The target is a regulatory protein from Streptosporangiales: MRNIPVDLSALTFVCVSPPRPKLVNQETGEVKTDRNGQTVFTVGLSAADAMGRVDLLNVAVVGDQSVTIGEVVTPVGLVAFPWEAVLGGEKRWGVAYRADRIAPVSAVAPPPASASSGSSDSSAAAGVA

The starting antibody Fv, numbered sequentially along each chain: VH: EVQLVESGGGLVQPGGSLRLSCAASGFSFSSDWMSWVRQAPGKGLEWVASIWPEYGSTDYADSVKGRFTISADTSKNTAYLQMNSLRAEDTAVYYCARKDDIYHGMDLWGQGTLVTVSS VL: DIQMTQSPSSLSASVGDRVTITCRASQDIYRELAWYQQKPGKAPKLLIYSASRLDSGVPSRFSGSGSGTDFTLTISSLQPEDFATYYCQQKYDSPLTFGQGTKVEIK

Folding the sequences together gives this model.
């Protein structure tokens, strides 16, 4: 099976569902954690192309994300993982999505200060990609 | 403490069968990839099989496809490798490893269990 | 199958040296690459994932770089505990292939 990096350059993403803990067991309420015990969240995004076609994605990400419904975002490191299985004797398939983080496009929250030496360009602070 | 412990290795004749177990403790692996990776004596690492219990998805190296079966029992927090029609080239230390699907790495490994296939 | 070629296959170095190990994929694997350290008689240990991200608890003297087909592991100042065999692994497509390994030995 293949991990498919998503080309973001032709897509616009908007948060349509706030970050929520990803459940691994709906009956017990057990949440998914990473190897460090941090909670995995799911964020709902709309993905629109230049033709106006829109897809809805549930994107897994480690840690709470500071995004709200309606924000234009960049799902940094977005990867699609197509899966298939036999569950209860039936073939099933889907696509799982994950990202490293969900960054607000309009709020150019700087990365750690160590990255600032090359970021004196004021255009980056204005939401220019 | 977070760990993986393999068991079930041993000496077996060609054509024989063996079942390896990988017991996880300190975490639930139901949403992680669990993998078997083997290392023949003096050789490098070879991926064998993986399971993603959340979806029931499995994948196999071509060299073992049709002979080996990976499975998981999430209620026992244990993964298994059923090895059938064993060959001399299957002789190796078998490691189980957790692959965190978020970080894309095998971040937790057991100590391994030796499988020797010899007449 | 995606083949991973490491270079060099072995090297000798002294404590304090900068060590560089390369890994080349036979096709584009984006950043779906991990680096592992293995000491004799021990299981591999994850060092770097997603080509450049250090695993938790890994010393900052380790760094990874690259994308696409060409990747590098660097140890900025070799320490006595760093003498081991290092493997790269691609996770882009099955089979999940490893490089052949690079043995780092005491000079």
């Amino acid at each position: 099976m293949r991990n498919i990096p998503v080309d973001l350059s032709a897509l616009t993403f908007v948060c349509v569902s706030p970050p929520r803990p990803k459940l691994v067991n709906q009956e017990t309420g057990e949440v998914k954690t990473d190897r460090n015990g941090q909670t995995v969240f799911t964020v709902g995004l709309s993905a629109a192309d230049a033709m106006g076609r829109v897809d809805l994605l549930n994107v897994a990400v480690v840690g709470d994300q500071s995004v709200t419904i309606g924000e234009v975002v960049t799902p940094v490191g977005l990867v699609a993982f197509p899966w298939e299985a036999v569950l209860g004797g039936e073939k099933r398939w889907g696509v799982a999505y994950r990202a490293d983080r969900i960054a607000p496009v309009s709020a150019v929250a700087p990365p750690p200060a160590s990255a600032s030496s090359g970021s004196s360009d004021s255009s980056a602070a204005a939401g220019v990609a | 403490e977070v760990q993986l412990v393999e068991s079930g290795g041993g000496l077996v004749q060609p054509g024989g069968s063996l079942r390896l177990s990988c017991a996880a403790s300190g975490f639930s692996f139901s949403s992680d990839w669990m993998s078997w990776v083997r290392q023949a004596p003096g050789k490098g690492l070879e991926w064998v099989a993986s399971i993603w219990p959340e979806y029931g998805s499995t994948d196999y190296a071509d060299s073992v496809k049709g002979r080996f079966t990976i499975s998981a029992d999430t209620s026992k927090n244990t993964a298994y490798l059923q090895m059938n029609s064993l060959r001399a080239e299957d002789t190796a230390v078998y490691y189980c490893a957790r692959k965190d699907d978020i970080y894309h790495g095998m971040d937790l490994w057991g100590q391994g269990t030796l499988v020797t296939v010899s007449s | 199958d995606i083949q991973m070629t490491q270079s060099p296959s072995s090297l000798s170095a002294s404590v304090g040296d900068r060590v560089t190990i390369t890994c080349r994929a036979s096709q584009d694997i984006y950043r779906e690459l991990a680096w592992y350290q293995q000491k004799p008689g021990k299981a591999p240990k994850l060092l770097i994932y997603s080509a450049s991200r250090l695993d938790s608890g890994v010393p900052s003297r380790f760094s990874g770089s690259g994308s696409g087909t060409d990747f590098t592991l660097t140890i900025s100042s070799l320490q006595p505990e760093d003498f081991a065999t290092y493997y790269c692994q691609q996770k882009y497509d099955s089979p999940l292939t490893f490089g052949q390994g690079t043995k780092v030995e005491i000079k």

Every structure and outcome here is a computed prediction, and none comes from a binding experiment.

Heavy Asp101 hydrogen-bonds through its backbone to target Arg98, and heavy Tyr103 touches target Asp34, Arg35 and Val62. What happens on mutating Asp101 to Glu and Tyr103 to Trp?

Prediction: The mutant is a better predicted binder and becomes the baseline. Glu101 forms a salt bridge with target Lys22, while Trp103 lies against target Phe81, Ala96 and Arg98. Longer reach and a broader ring may both help.

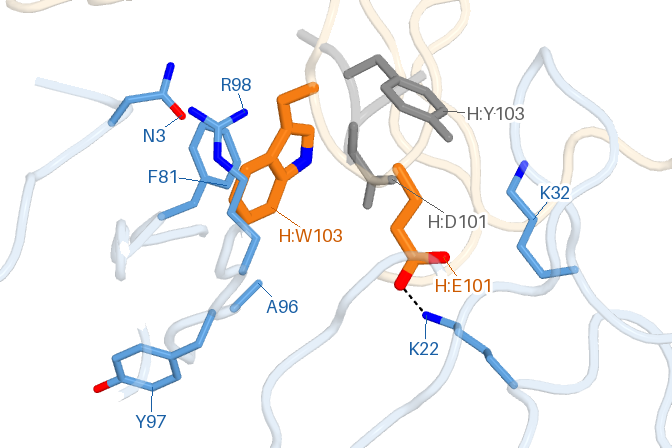
Heavy Asp101 to Glu and Tyr103 to Trp, old side chains gray and new orange, with target Lys22, Phe81 and Arg98 in blue. Dashes in these pictures mark polar contacts in a single prediction; some don't hold up in repeat predictions, and the text doesn't count them.

Heavy Ser28 touches target Val24, heavy Ser31 grazes the same patch, and light Tyr30 rests on target Pro5. What about heavy Ser28 to Ile, heavy Ser31 to Arg and light Tyr30 to Ser?

Prediction: Predicted affinity falls sharply, and no reliable complex emerges. Arginine may repel target Lys22 and Lys32, and serine probably cannot cover the proline.

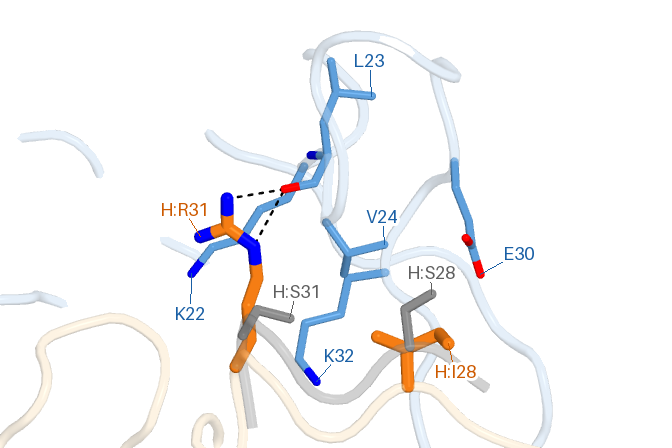
Heavy Ser28 to Ile and Ser31 to Arg, near target Lys22, Val24 and Lys32.

Heavy Asp107 pairs with target Arg35, light Glu32 with target Arg98, and light Asp93 with the backbone of target Met1. What follows from Asp107 to Gln, Glu32 to Arg and Asp93 to Gln?

Prediction: These mutations are predicted to destabilize the complex severely, leaving its arrangement uncertain. Stripping acids from partners of a basic surface is the likely cause.

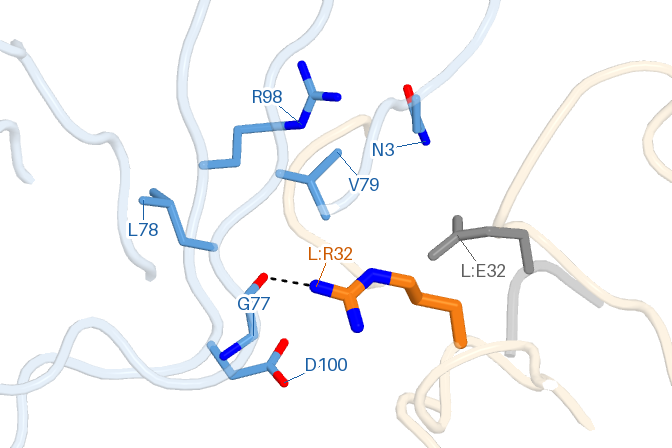
Light Glu32 to Arg, near target Asn3, Arg98 and Asp100.

Heavy Ser31 grazes target Lys22, Val24 and Lys32; heavy Ile102 touches target Val40, Ala60 and Val62; light Leu33 has no lasting contact. How do Ser31 to Leu, Ile102 to Leu and Leu33 to Phe fare?

Prediction: Predicted affinity rises, and all three are kept. Leu31 settles onto the patch serine only skimmed, plausibly burying more nonpolar surface. Leu102 meets target Ala60, Val62 and Arg98, while Phe33 gains no steady contact.

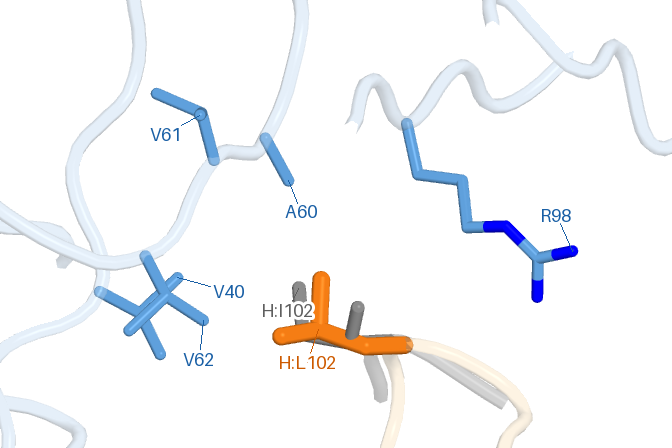
Heavy Ile102 to Leu, near target Val40, Ala60 and Val62.

Heavy Leu31 now covers that patch, heavy Ser28 brushes target Val24 and Glu30, and light framework Tyr49 lacks a steady target partner. What of Leu31 to Trp, Ser28 to Thr and Tyr49 to Phe?

Prediction: This is a poorer predicted binder. Trp31 hydrogen-bonds to the backbone of target Leu23, and Thr28 to target Glu30, so the contacts do not explain the loss.

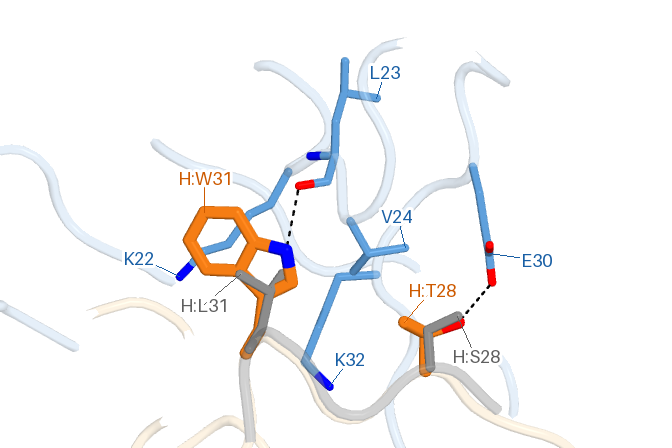
Heavy Leu31 to Trp and Ser28 to Thr, near target Leu23, Val24 and Glu30.

Heavy Ser30 skims target Val24, and light Ser94 hydrogen-bonds to target Met1. Do Ser30 to Arg and Ser94 to Thr matter?

Prediction: Predicted affinity holds level, and the baseline stays. Thr94 keeps a hydroxyl and the same bonds. Arg30 reaches the backbone of target Leu23 and Val24 without evident benefit.

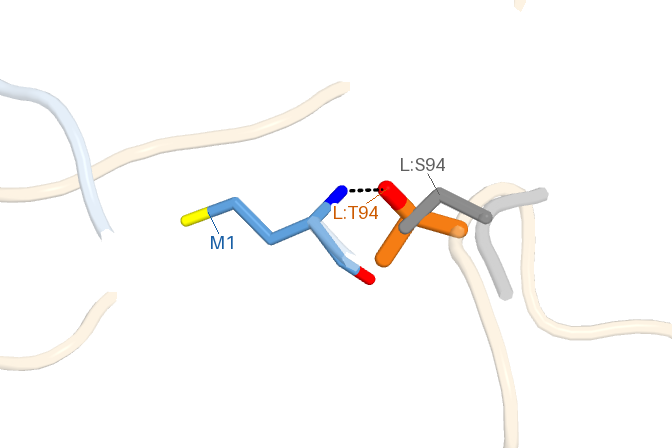
Light Ser94 to Thr, beside target Met1.

Heavy Glu101 and light Asp93 form salt bridges with target Lys22 and Arg2, respectively, and heavy Asp107 touches target Arg35. What comes of Glu101 to Gln, Asp93 to Trp and Asp107 to Asn?

Prediction: The combination is predicted to be damaging. The replacements make only glancing contacts, and the lost salt bridges probably outweigh a new hydrogen bond from light Glu32 to target Asn3.

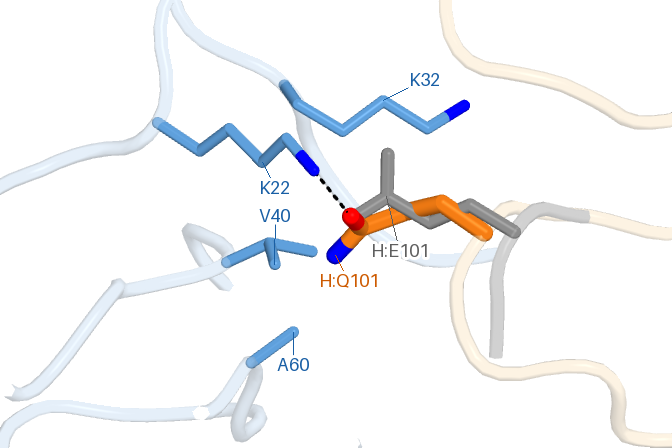
Heavy Glu101 to Gln, near target Lys22 and Ala60.

Heavy Tyr55 leans on target Trp83, while heavy Ser57 touches target Met1 and hydrogen-bonds to target Glu84. Where do Tyr55 to His and Ser57 to Ala lead?

Prediction: They are predicted to stabilize the complex and join the baseline. The hydrogen bond goes, but both positions keep their packing, and heavy Trp52 now also meets target Trp83. Smaller side chains may let the loop sit closer.

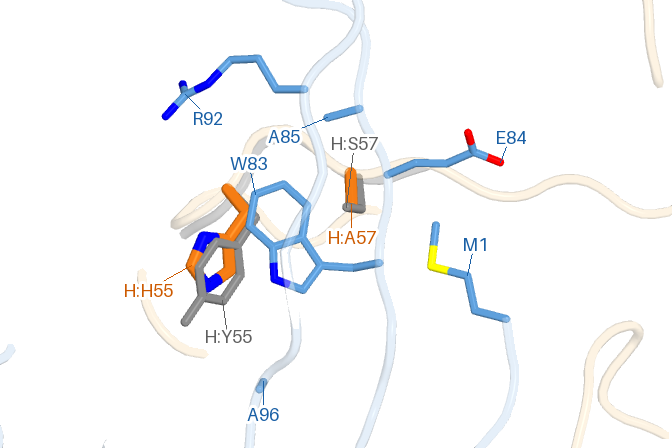
Heavy Tyr55 to His and Ser57 to Ala, near target Met1, Trp83 and Glu84.

Heavy Asp59 hydrogen-bonds to target Met1, and light Ser56 to target Asn36. What would Asp59 to Glu and Ser56 to Asp do?

Prediction: The pair is predicted to be tolerated but is not kept. Glu59 retains its bond and adds packing, while Asp56 loses its bond, so the effects may cancel.

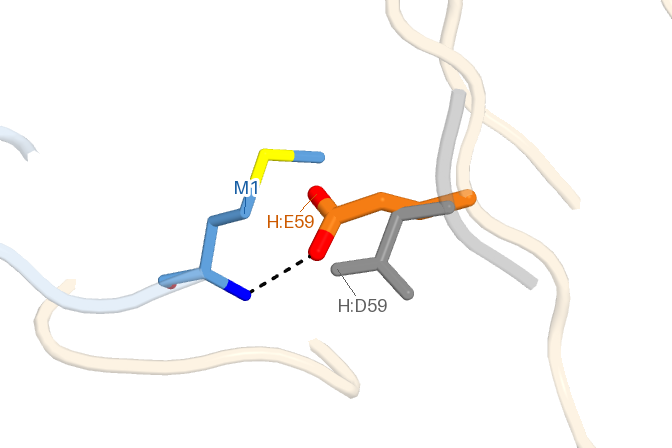
Heavy Asp59 to Glu, beside target Met1.

Heavy Trp52 contacts target Phe81, Trp83 and Ala96, while light Asp93 and Ser94 hold target Arg2 and Met1. What about Trp52 to Glu, Asp93 to Glu and Ser94 to Ala?

Prediction: Predicted affinity falls steeply, and the antibody shifts. Glu93 keeps the salt bridge, Ala94 loses the side-chain hydrogen bond, and Glu52 finds no stable partner. Putting a charge at an aromatic patch is probably costly, though it is not tested alone.

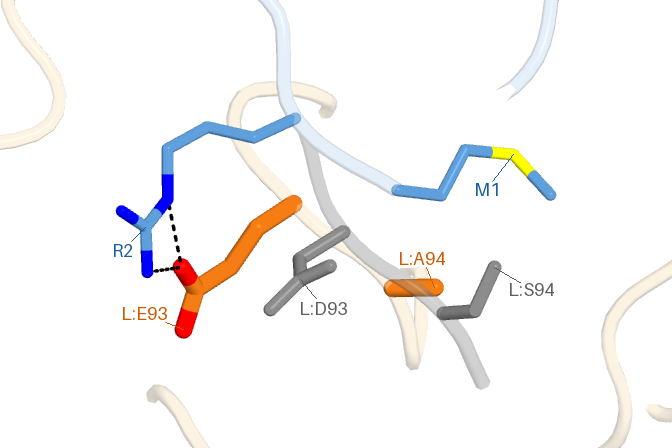
Light Asp93 to Glu and Ser94 to Ala, beside target Met1 and Arg2.

Heavy Glu101 now only brushes target Lys22 and Lys32, heavy Leu102 touches target Ala60, Val62 and Arg98, and light Asp55 pairs with target Arg35. How do Glu101 to Gln, Leu102 to Ile and Asp55 to Asn compare?

Prediction: They give a poorer predicted binder. Ile102 still packs, but neither it nor heavy Trp103 lies against target Arg98. Asn55 trades a salt bridge for a hydrogen bond, again suggesting that charge matters.

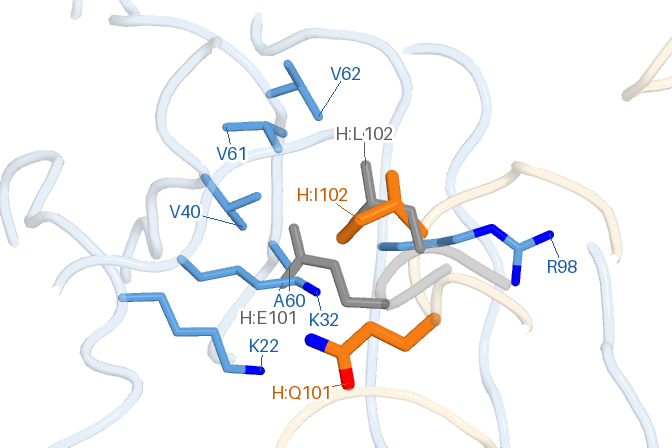
Heavy Leu102 to Ile and Glu101 to Gln, near target Lys22, Val62 and Arg98.

Light Lys91 bonds through its backbone to target Asn3 and sits near the likewise positive target Arg98. What does Lys91 to Val do alone?

Prediction: Predicted affinity is essentially unchanged, so the baseline stands. The backbone bond survives, and relief from repulsion may be offset as heavy Leu102 and Trp103 lose contacts with target Arg98.

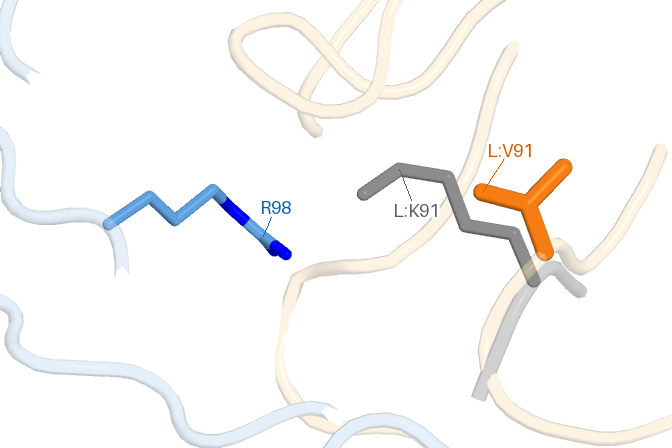
Light Lys91 to Val, near target Arg98.

Heavy Glu101 grazes the target lysines, and heavy Trp103 rests on target Arg98. What if Glu101 to Asp and Trp103 to Tyr accompany light Lys91 to Val?

Prediction: The mutations are predicted to be tolerated, without displacing the baseline. Asp101 skims target Arg98, and Tyr103 regains its hydrogen bond to target Asp34. The earlier advantage of glutamate and tryptophan may depend on their surroundings.

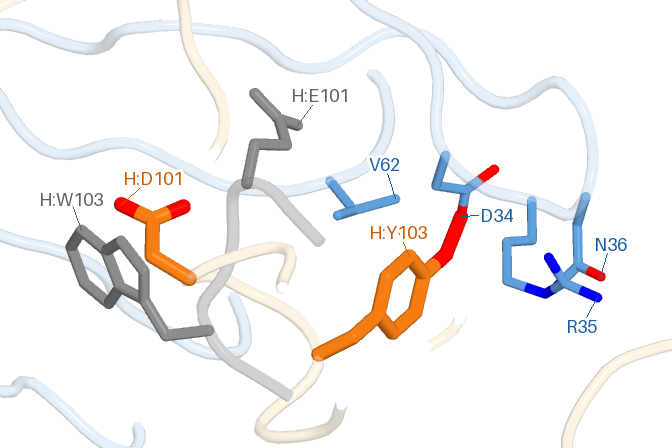
Heavy Trp103 to Tyr and Glu101 to Asp, with target Asp34, Arg35 and Val62.

Heavy Gly105, in the third heavy-chain binding loop, makes no persistent target contact. What results from Gly105 to Ser?

Prediction: It is predicted to be advantageous and is kept. Serine makes no steady contact either, but heavy His104 now engages target Asn3 and Phe81. Replacing flexible glycine may favor a better-fitting loop shape.

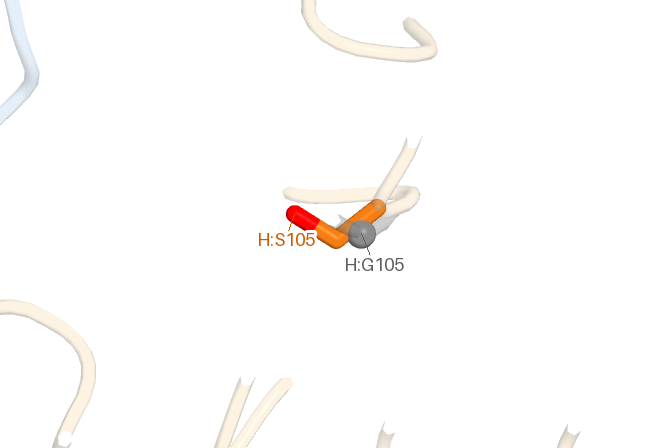
Heavy Gly105 to Ser, with no target residue close enough to draw.

Heavy Trp33 touches target Met1 and Phe81, heavy Thr58 grazes target Met1, and light Lys91 remains near target Arg98. What about Trp33 to Phe, Thr58 to Ile and Lys91 to Val?

Prediction: Predicted affinity rises, and the mutant becomes the baseline. Phe33 keeps target Phe81, Ile58 remains peripheral, and heavy Ala57 and Asp59 regain target Met1. The smaller ring may make room for them, although no single mutation can be credited.

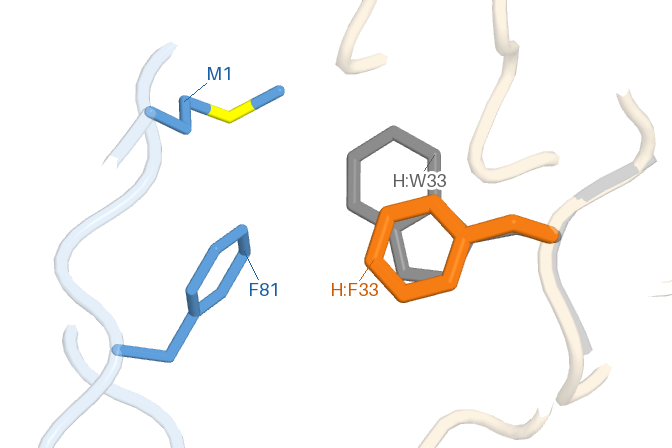
Heavy Trp33 to Phe, near target Met1 and Phe81.

This mutant is the best overall, a far better predicted binder than the start: VH: EVQLVESGGGLVQPGGSLRLSCAASGFSFSLDFMSWVRQAPGKGLEWVASIWPEHGAIDYADSVKGRFTISADTSKNTAYLQMNSLRAEDTAVYYCARKDELWHSMDLWGQGTLVTVSS VL: DIQMTQSPSSLSASVGDRVTITCRASQDIYREFAWYQQKPGKAPKLLIYSASRLDSGVPSRFSGSGSGTDFTLTISSLQPEDFATYYCQQVYDSPLTFGQGTKVEIK

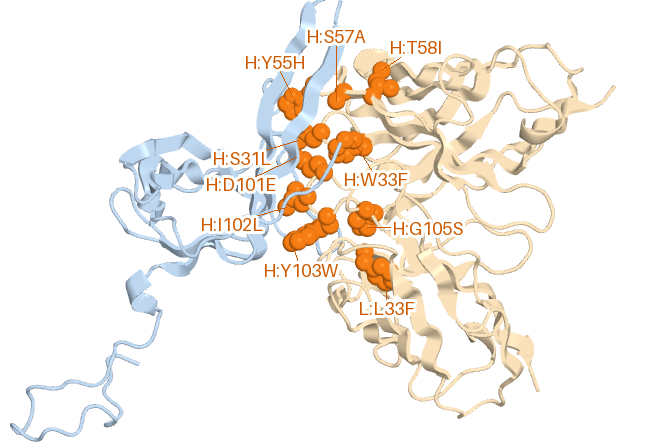
The final complex, with the target pale blue, the binder pale orange and mutated side chains as orange spheres.

What does this target want? The predictions favor aromatic rings at heavy 33 and 52 against target Phe81, leucines at heavy 31 and 102 on the patches around target Val24 and Ala60, compact residues at heavy 55 and 57, and serine at heavy 105. They also favor acids facing the target's basic residues: heavy Asp32 and Glu101 at the lysines, heavy Asp107 and light Asp55 at Arg35, light Glu32 at Arg98, and light Asp93 at Arg2. The backbone of light 91, 92 and 94 holds the target's N-terminus. The predictions disfavor combinations that strip these acids, put positive charge at heavy 31 or light 32, enlarge heavy 31 to tryptophan, or replace heavy Trp52 with an acid.